# Nanobody interface review: UPF0122 protein HEPPS_02230

Target sequence: MNIKKINKLSKLTKYFDLYKLLLTEKQQQLFELYYFKDYSLTEIASFHNVSRTSVYDILKTAERNLVDLENKLKLNEINEELIKLIDKIEDKKLRDDFFNLLKKY

Starting nanobody (VHH): QVQLVESGGGSVQAGGSLRLSCAASGSTLIIYIMGWFRQAPGKEREGVAALNVKYGITYYADSVKGRFTVSLDNAKNTVYLQMNSLKPEDTALYYCAATYGSSFFDSLGGGVDYWGQGTQVTVSA

In silico complex, binder last:
């Protein structure tokens, strides 16, 4: 198993969770089938009666869009920095309230 | 911070089964990936299995595919490793691991934010 590929998939999954509503419905659907359901490009192409190349192109565009959105909006970067700061809060109730707020959005 | 406590290790004959548990406590809402590493005597620590806690996506080392299953009980903040068809080669100290980041399956565990203390699994021929 290629570790760089696994870490890339994990990063794209975090970005997808943040930005999926800014993708087209087709991009969302194909991303989920490929990355969450582990279908092959060929299987997805068969399901949608399109070429394997078309599925690949849509997925690559979705991936590029997710990376571009994070490069511009930085929501993942901000959330990770916020987690570090919130984790230092001694008051458990206040700390938990902040974590719940982050999870909500 | 997050604390991880492993249990369920022990000795078993080859072909047997064991179930490891890892209970997470503390700031567990931030955990994105949980999983298992192992280290055999004289060998480097290696990733065994992991899951993404939000989407349930699982990852396995090739050496354990089809034999090991990782799962999560969200209500208990507990990840499990069901180990079937055990081989002497599976003998190792098994570590629970967790991260709030997106990098987990590093060969040396470089993307792991929180480690357990480990539980020994010994498989006799």
């Amino acid at each position: 198993m290629n570790i760089k590929k696994i870490n890339k998939l994990s990063k794209l999954t975090k970005y997808f969770d943040l930005y999926k509503l800014l993708l087209t419905e087709k991009q969302q659907q194909l991303f989920e089938l490929y990355y969450f359901k582990d279908y092959s490009l060929t299987e997805i192409a068969s399901f949608h009666n399109v070429s394997r190349t078309s599925v690949y192109d849509i997925l690559k565009t979705a991936e590029r869009n997710l990376v571009d959105l994070e490069n511009k909006l930085k929501l993942n970067e901000i959330n990770e920095e916020l987690i570090k700061l919130i984790d230092k809060i001694e008051d458990k109730k206040l700390r938990d309230d902040f974590f719940n707020l982050l999870k909500k959005y | 911070q997050v604390q991880l406590v492993e249990s369920g290790g022990g000795s078993v004959q080859a072909g047997g089964s064991l179930r490891l548990s890892c209970a997470a406590s503390g700031s567990t809402l931030i955990i994105y990936i949980m999983g298992w590493f192992r280290q055999a005597p004289g060998k480097e620590r290696e990733g065994v299995a992991a899951l993404n806690v939000k989407y349930g996506i699982t990852y396995y080392a090739d050496s354990v595919k089809g034999r090991f299953t990782v799962s999560l009980d969200n209500a208990k903040n507990t990840v499990y490793l069901q180990m079937n068809s055990l081989k002497p080669e599976d003998t190792a100290l098994y570590y629970c691991a967790a991260t709030y980041g997106s990098s987990f399956f590093d060969s040396l565990g470089g993307g792991v934010d929180y480690w357990g203390q480990g539980t020994q699994v010994t498989v006799s021929a």

The target is UPF0122 protein HEPPS_02230 from Candidatus Hepatoplasma crinochetorum, or possibly one domain of it. The site is largely helical. One side comprises target residues I6 to D17 with nearby F36, and the other centers on I83, D87 and F99.

Nothing here is measured in a lab, and every structure and outcome is a computational prediction. Numbering is sequential along each chain, with no antibody scheme. Each step is compared with the parent, the best design up to that point.

## CDR contacts across the site

Step 1 combines S27->T, I30->S, Y55->N and Y100->N. In the parent, S27 hydrogen-bonds to target D87 and R95, and I30 rests on target I83 and F99. Y55 lies against target T13 and F36 and bonds to D17, while Y100 covers target I83 and K84. The modelled interface deteriorates sharply, leaving no reliable pose. Swapping large side chains for small polar ones probably strips away nonpolar contact, though no single edit can be blamed.

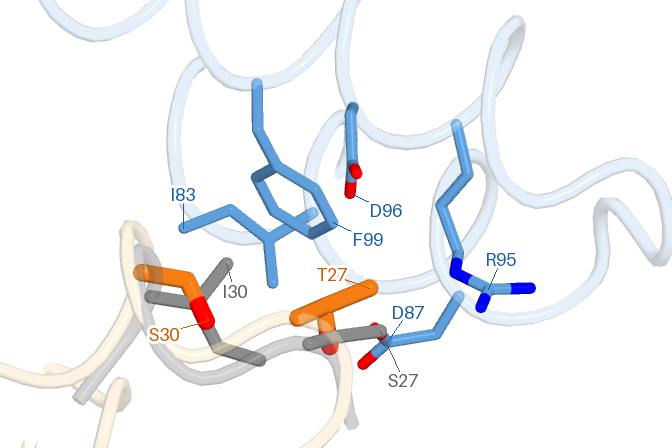
S27->T and I30->S near target I83, D87, R95 and F99, with old side chains gray, new ones orange and target residues blue. Throughout, dashed lines are the polar contacts of just the one model drawn; only those that persist from model to model count as bonds in the text.

Step 2 makes Y55->R, I57->A, G101->S and F104->L. Binder Y55 and I57 share target F36, G101 grazes target K14 and E80, and the F104 backbone bonds to target N7. The set is predicted to weaken binding. The variant cannot be placed with confidence, but poorer cover for the target's F36 ring is a plausible cause.

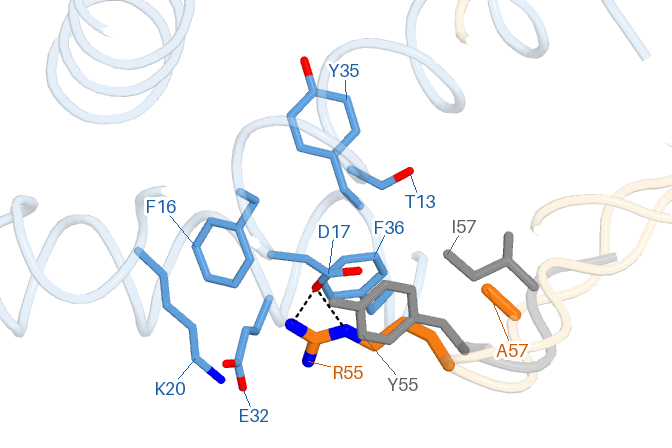
Y55->R and I57->A beside target T13, D17 and F36.

Step 3 is I33->L, at a CDR1 residue that only brushes target S10. The edit is predicted to be tolerated, and the parent stays. Leucine makes the same marginal contact, so the change in branching appears to matter little here.

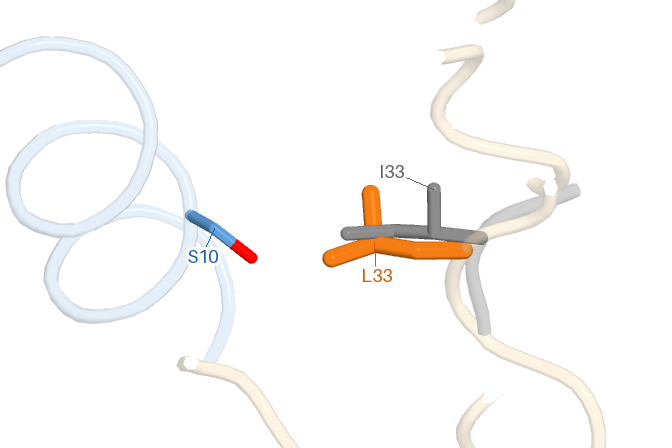
I33->L next to target S10.

Step 4 tries Y100->W in CDR3, where tyrosine meets target I83 and K84 and bonds through its backbone to target K14. The modelled interface is about as good as before, and the edit is not kept. Tryptophan retains those contacts and adds target E80, while binder S102 loses target K11. Either aromatic ring seems able to cover this patch.

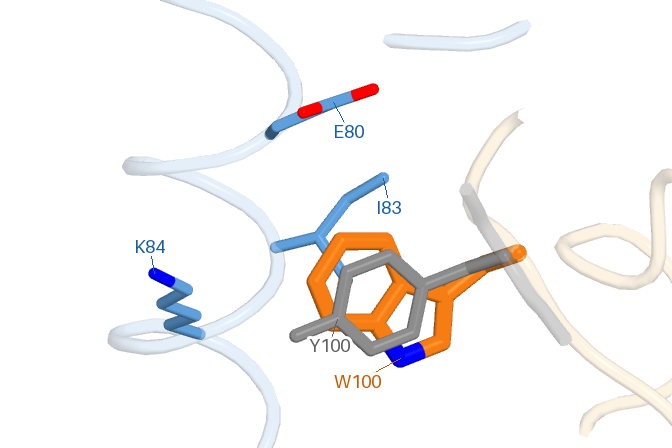
Y100->W against target E80, I83 and K84.

Step 5 groups S27->G, Y100->A, F105->Y and Y114->P. Binder S27 and Y100 engage the target around D87 and I83, while F105 skims target I3 and N7, and Y114 skims target D87. Together the edits are expected to hurt. No dependable pose emerges. Losing the ring at 100 or altering the backbone with glycine and proline could each contribute.

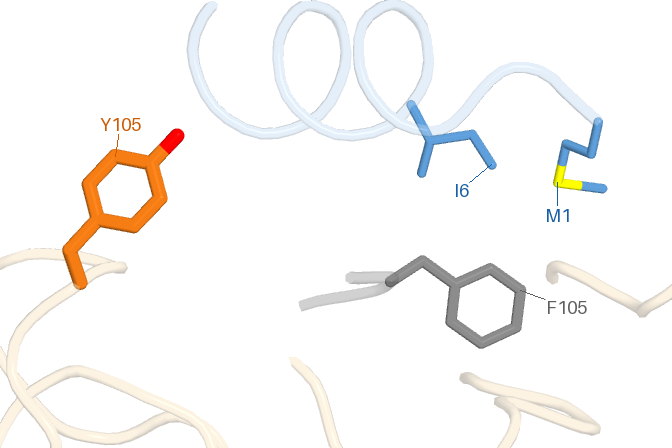
F105->Y near target M1 and I6, with the variant laid onto the parent's pose.

Step 6 applies L29->I, Y32->M, Y55->Q and Y59->E. These binder positions touch target F99, K14, the T13/D17/F36 patch and I6, respectively. Predicted binding weakens greatly, and the placement becomes uncertain. Removing the tyrosine rings is a likely cause, as flexible or charged replacements offer no comparable flat surface, but the effects cannot be separated.

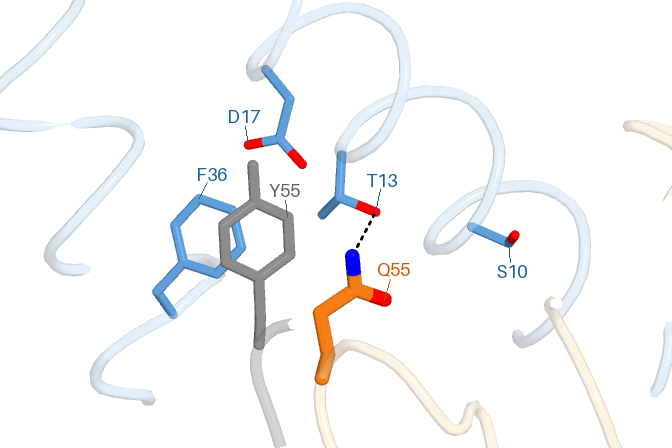
Y55->Q among target S10, T13, D17 and F36.

## CDR3 along the N-terminal helix

Step 7, still on the starting design, is S102->Y. The serine contacts target K11 and K14, and its backbone bonds to target S10. The modelled interface improves, and this variant becomes the parent. Tyrosine keeps those contacts and also rests against S10, although binder F104 loses its backbone bond to target N7. A ring probably suits the long nonpolar stems of the target's lysines better than serine does.

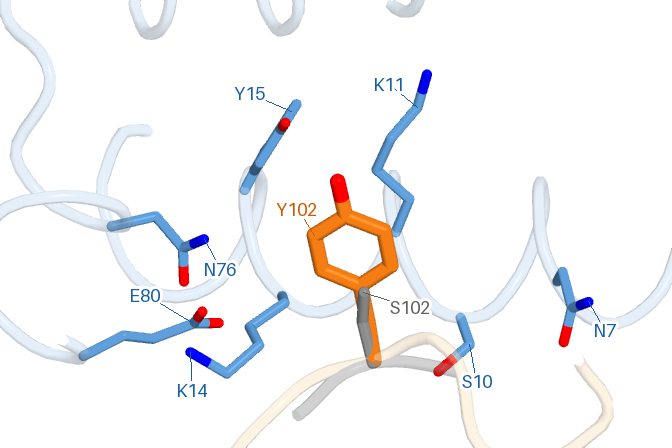
S102->Y beside target S10, K11, K14 and Y15.

Step 8 makes G101->W at the neighboring position, where glycine has only faint contact with target K14 and E80. This is predicted to be severely damaging. Tryptophan reaches target I83, but the pose shifts, breaking the bonds from binder Y32 to target K14 and from binder Y102 to target S10. The parent's arrangement apparently has no room for so much bulk.

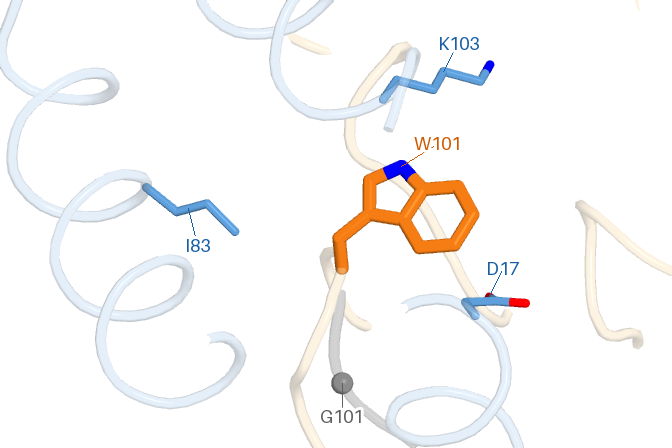
G101->W with target D17, I83 and K103, the old binder laid onto the new pose.

Step 9 is D106->E, at a residue on the fringe of target N7. Predicted binding is essentially unchanged, so aspartate stays. Glutamate carries the same charge, and its extra length finds no new partner.

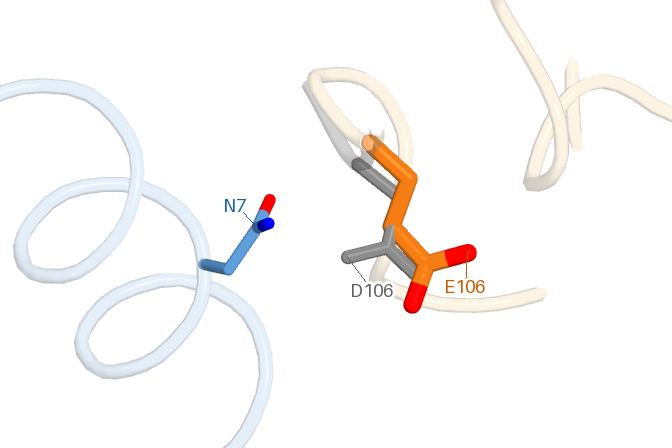
D106->E near target N7.

Step 10 joins I33->L, Y102->R, D106->L and Y114->R. Binder I33 and D106 are marginal contacts, Y102 sits against target S10, K11 and K14, and Y114 now bonds to target D87. The combination is expected to hurt badly and gives no trustworthy pose. Arginine at 102 would bring positive charge close to the target's lysines, which may be unfavorable, but that edit is not tested alone.

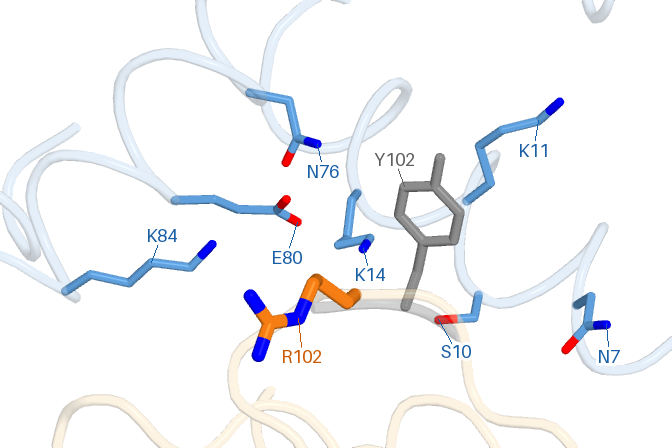
Y102->R among target S10, K11, K14 and E80.

## CDR1 and CDR2 around target S10, T13 and F36

Step 11 introduces N52->I in CDR2, where asparagine scarcely reaches target T13. The edit is predicted to strengthen binding and is carried forward with Y102. Isoleucine settles against target S10 and T13, and binder Y32 gains a hydrogen bond to the target's S10 backbone. A branched nonpolar side chain likely fills space along the helix that the amide leaves loose.

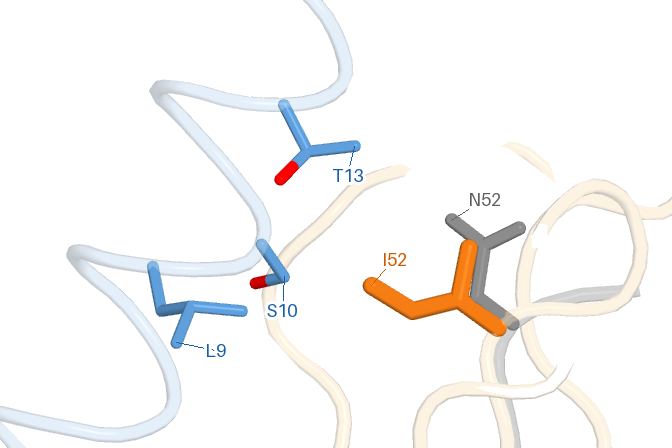
N52->I facing target L9, S10 and T13.

Step 12 follows with I52->L, replacing the isoleucine that meets target S10 and T13. The modelled interface holds about level, and isoleucine remains. Leucine keeps S10 but gives up T13, suggesting that aliphatic bulk matters more here than exact shape.

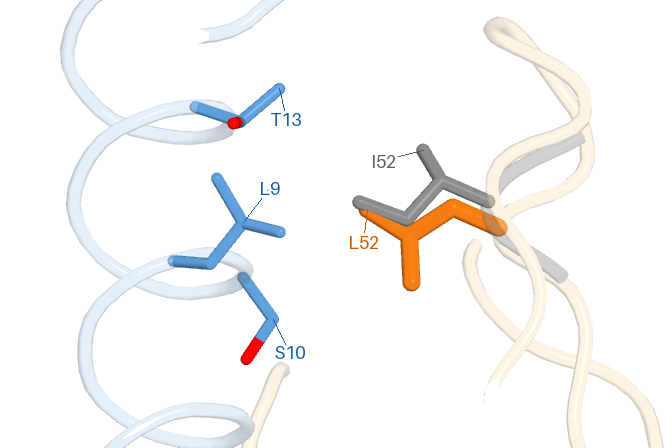
I52->L facing target L9, S10 and T13.

Step 13 makes the same exchange, I57->L, at a CDR2 residue leaning on target F36. It is predicted to be tolerated, with no gain to carry forward. Leucine also meets F36, and either side chain seems an adequate nonpolar partner for the ring.

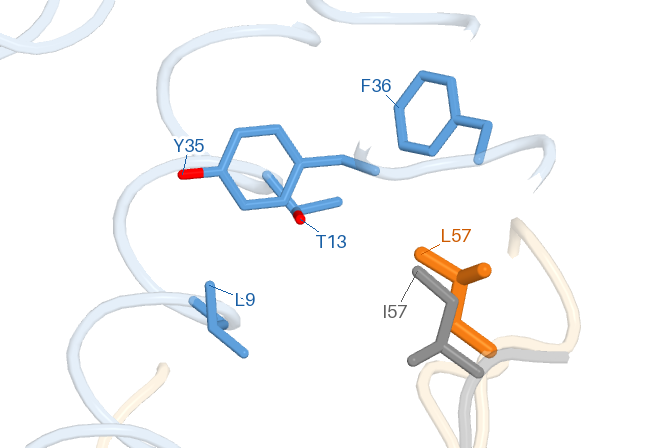
I57->L near target L9, T13, Y35 and F36.

Step 14 tests Y32->L in CDR1. The tyrosine lies against target S10 and K14 and hydrogen-bonds to the backbone of both. The modelled interface deteriorates drastically, with no credible pose remaining. Leucine is shorter and has neither ring nor hydroxyl, so nonpolar character alone appears insufficient. This may also account for part of the result in step 6.

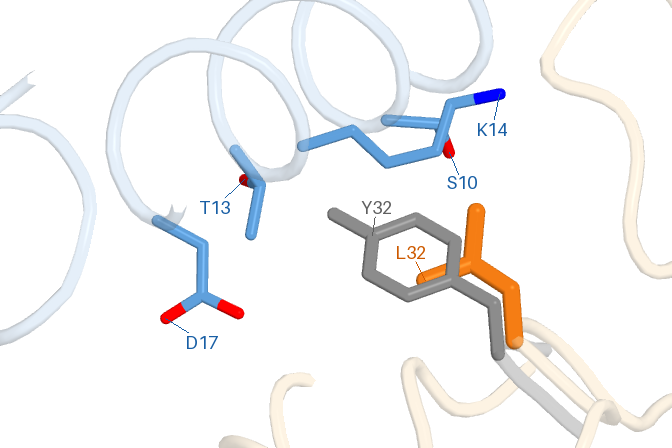
Y32->L beside target S10, T13, K14 and D17.

## The target's N-terminus and the F99 patch

Step 15 is F105->D, at a CDR3 residue that by now rests on target I3 and I6. The edit is predicted to be advantageous and joins the parent. Aspartate hydrogen-bonds to target N7. Binder I33 gains target I6, binder Y59 gains target N2, and binder T58 pairs backbones with target M1. Some hydrogen bonds go, including binder Y32 to target S10 and binder Y100 to target K14. The benefit may come from the new polar contact, or from the resettling that a smaller residue allows.

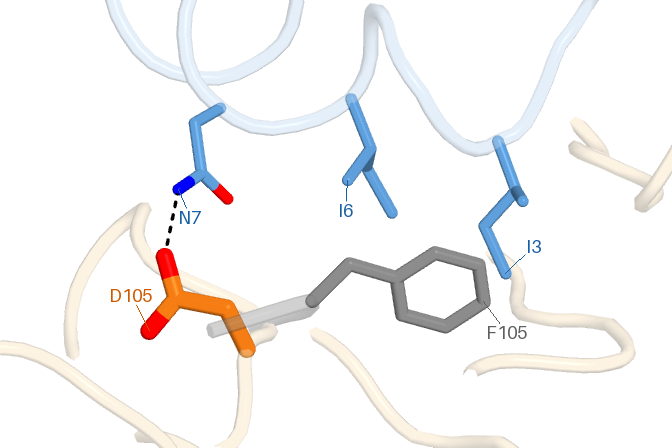
F105->D near target I3, I6 and N7.

Step 16 makes S107->N, where the CDR3 serine has no consistent target contact. Predicted binding weakens, so serine stays. Asparagine only brushes target M1 and I3. Binder S103 and D105 gain bonds to target N7, but binder I33 loses target I6, and binder T58 and Y59 lose their contacts with target M1. The larger side chain may disturb the seating of the target's N-terminus.

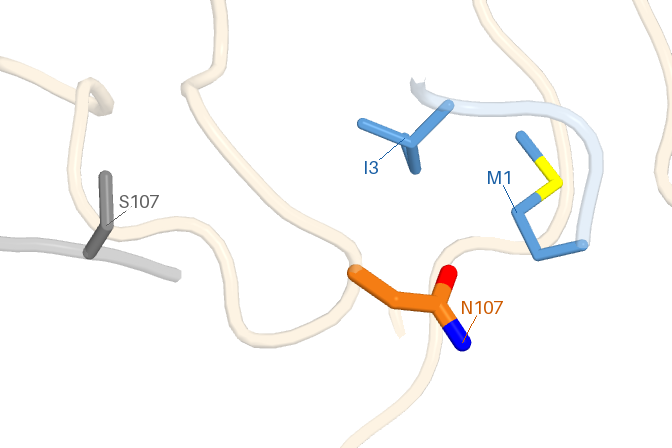
S107->N near target M1 and I3, the old binder laid onto the new pose.

Step 17 returns to I33->L, with isoleucine now touching target I6. This time the edit is expected to hurt, and it is dropped. Leucine leaves I6 and merely grazes target S10. Binder Y32 regains its bond to that serine, but binder T58 and Y59 lose contacts along target M1 to I3. The difference from step 3 probably reflects context, since this parent has N-terminal contacts that the swap disrupts.

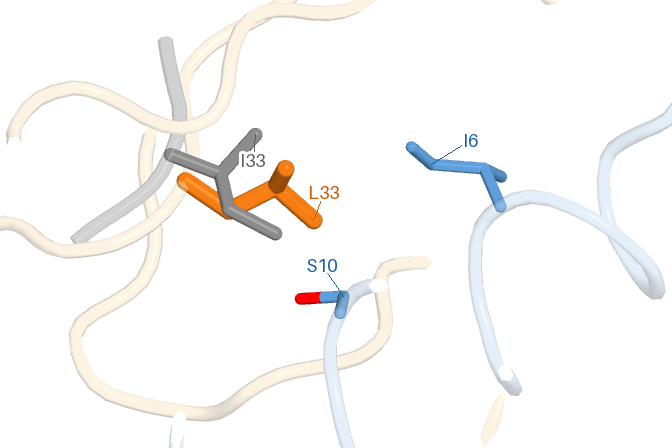
I33->L with target I6 and S10.

Step 18 combines I30->L, Y102->F, F104->L and D105->S. In the parent, I30 meets target I83 and F99, and Y102 spans target S10, K11, K14 and Y15. Binder F104 touches target I6, and both it and D105 bond to target N7. The set is predicted to be highly damaging. Binder L30 adds target L102 and K103, and F102 keeps the tyrosine's contacts. However, binder L104 and I33 lose target I6, S105 loses the N7 bond, and T58 releases target M1. That points tentatively to a looser hold on the N-terminus, without isolating an edit.

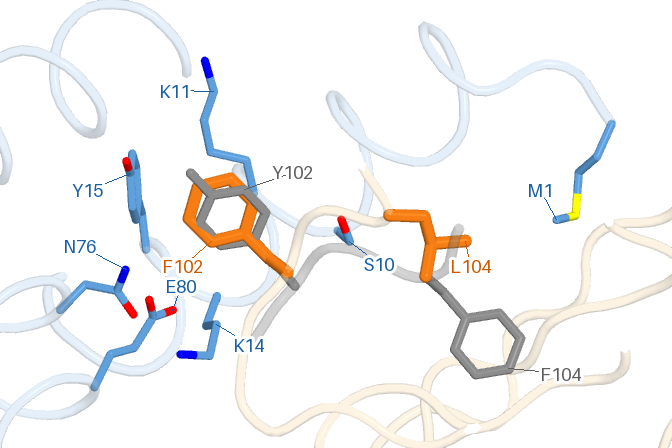
Y102->F and F104->L with target M1, S10, K11, K14 and Y15.

Step 19 combines L29->F, I30->V, I33->L and D105->G. In the parent, L29 skims target N100 and K103, I30 meets target I83 and F99, I33 touches target I6, and D105 bonds to target N7. The modelled interface improves, and all four edits are kept. F29 lies against target F99 and K103, V30 keeps the isoleucine's partners, L33 reaches target I6 and S10, and G105 bonds to N7 through its backbone.

Binder F37 also gains target I3, binder A50 meets target M1, and the backbone pairing with M1 passes from binder T58 to G47. The ring at 29 and the room freed at 105 may both help, though neither can be credited alone. Here leucine at 33 holds the I6 contact it lacks in step 17, again suggesting that its fit depends on its surroundings.

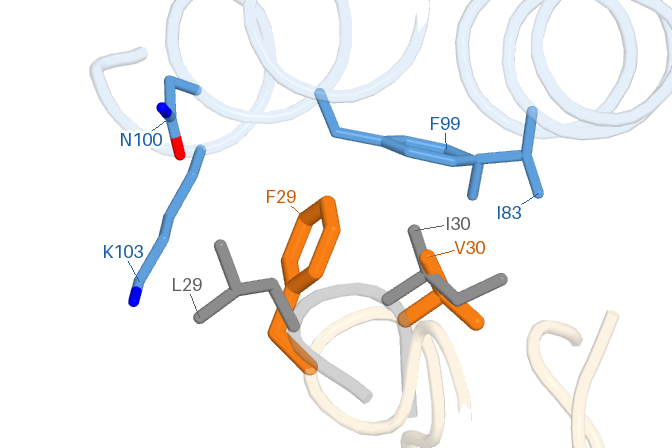
I30->V and L29->F against target I83, F99, N100 and K103.

## The whole interface

The best design overall comes from step 19: QVQLVESGGGSVQAGGSLRLSCAASGSTFVIYLMGWFRQAPGKEREGVAALIVKYGITYYADSVKGRFTVSLDNAKNTVYLQMNSLKPEDTALYYCAATYGYSFGDSLGGGVDYWGQGTQVTVSA

It carries L29->F, I30->V, I33->L, N52->I, S102->Y and F105->G. Its interface is modelled with confidence and is predicted to be far better than the starting one.

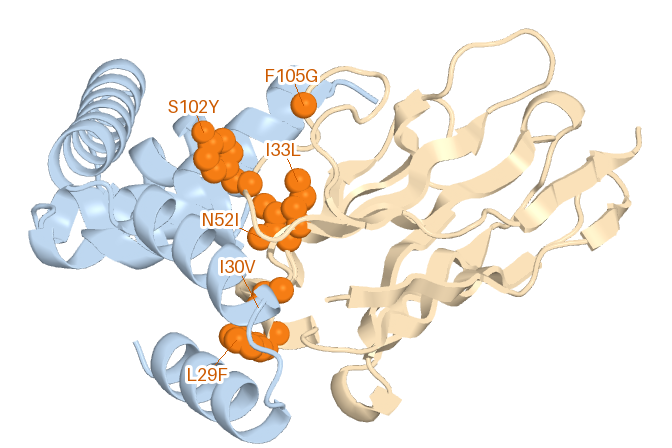
The final complex, with the target pale blue, the binder pale orange and side chains that differ from the start as orange spheres.

The predictions favor a binder that covers the target's N-terminal helix with aromatic and aliphatic side chains. The clearest preferences are tyrosine at binder position 32 for hydrogen bonding to the helix backbone, tyrosine at 102 against target K11 and K14, and isoleucine or leucine at 52 beside target S10. Position 57 accepts either of those aliphatic residues against target F36, and 100 accepts tyrosine or tryptophan against target I83. Binder Y55 at target D17 and F36, F29 and V30 at target F99, and Y59 and F104 at the N-terminus also look worth keeping, though that evidence comes from grouped edits.

Near target N7, the favored designs have aspartate or glycine at binder position 105, each making a hydrogen bond there. Position 33 is best judged together with its neighbors. The predictions argue against great bulk at 101, leucine at 32, asparagine at 107, and replacing several interface rings at once with small or polar side chains.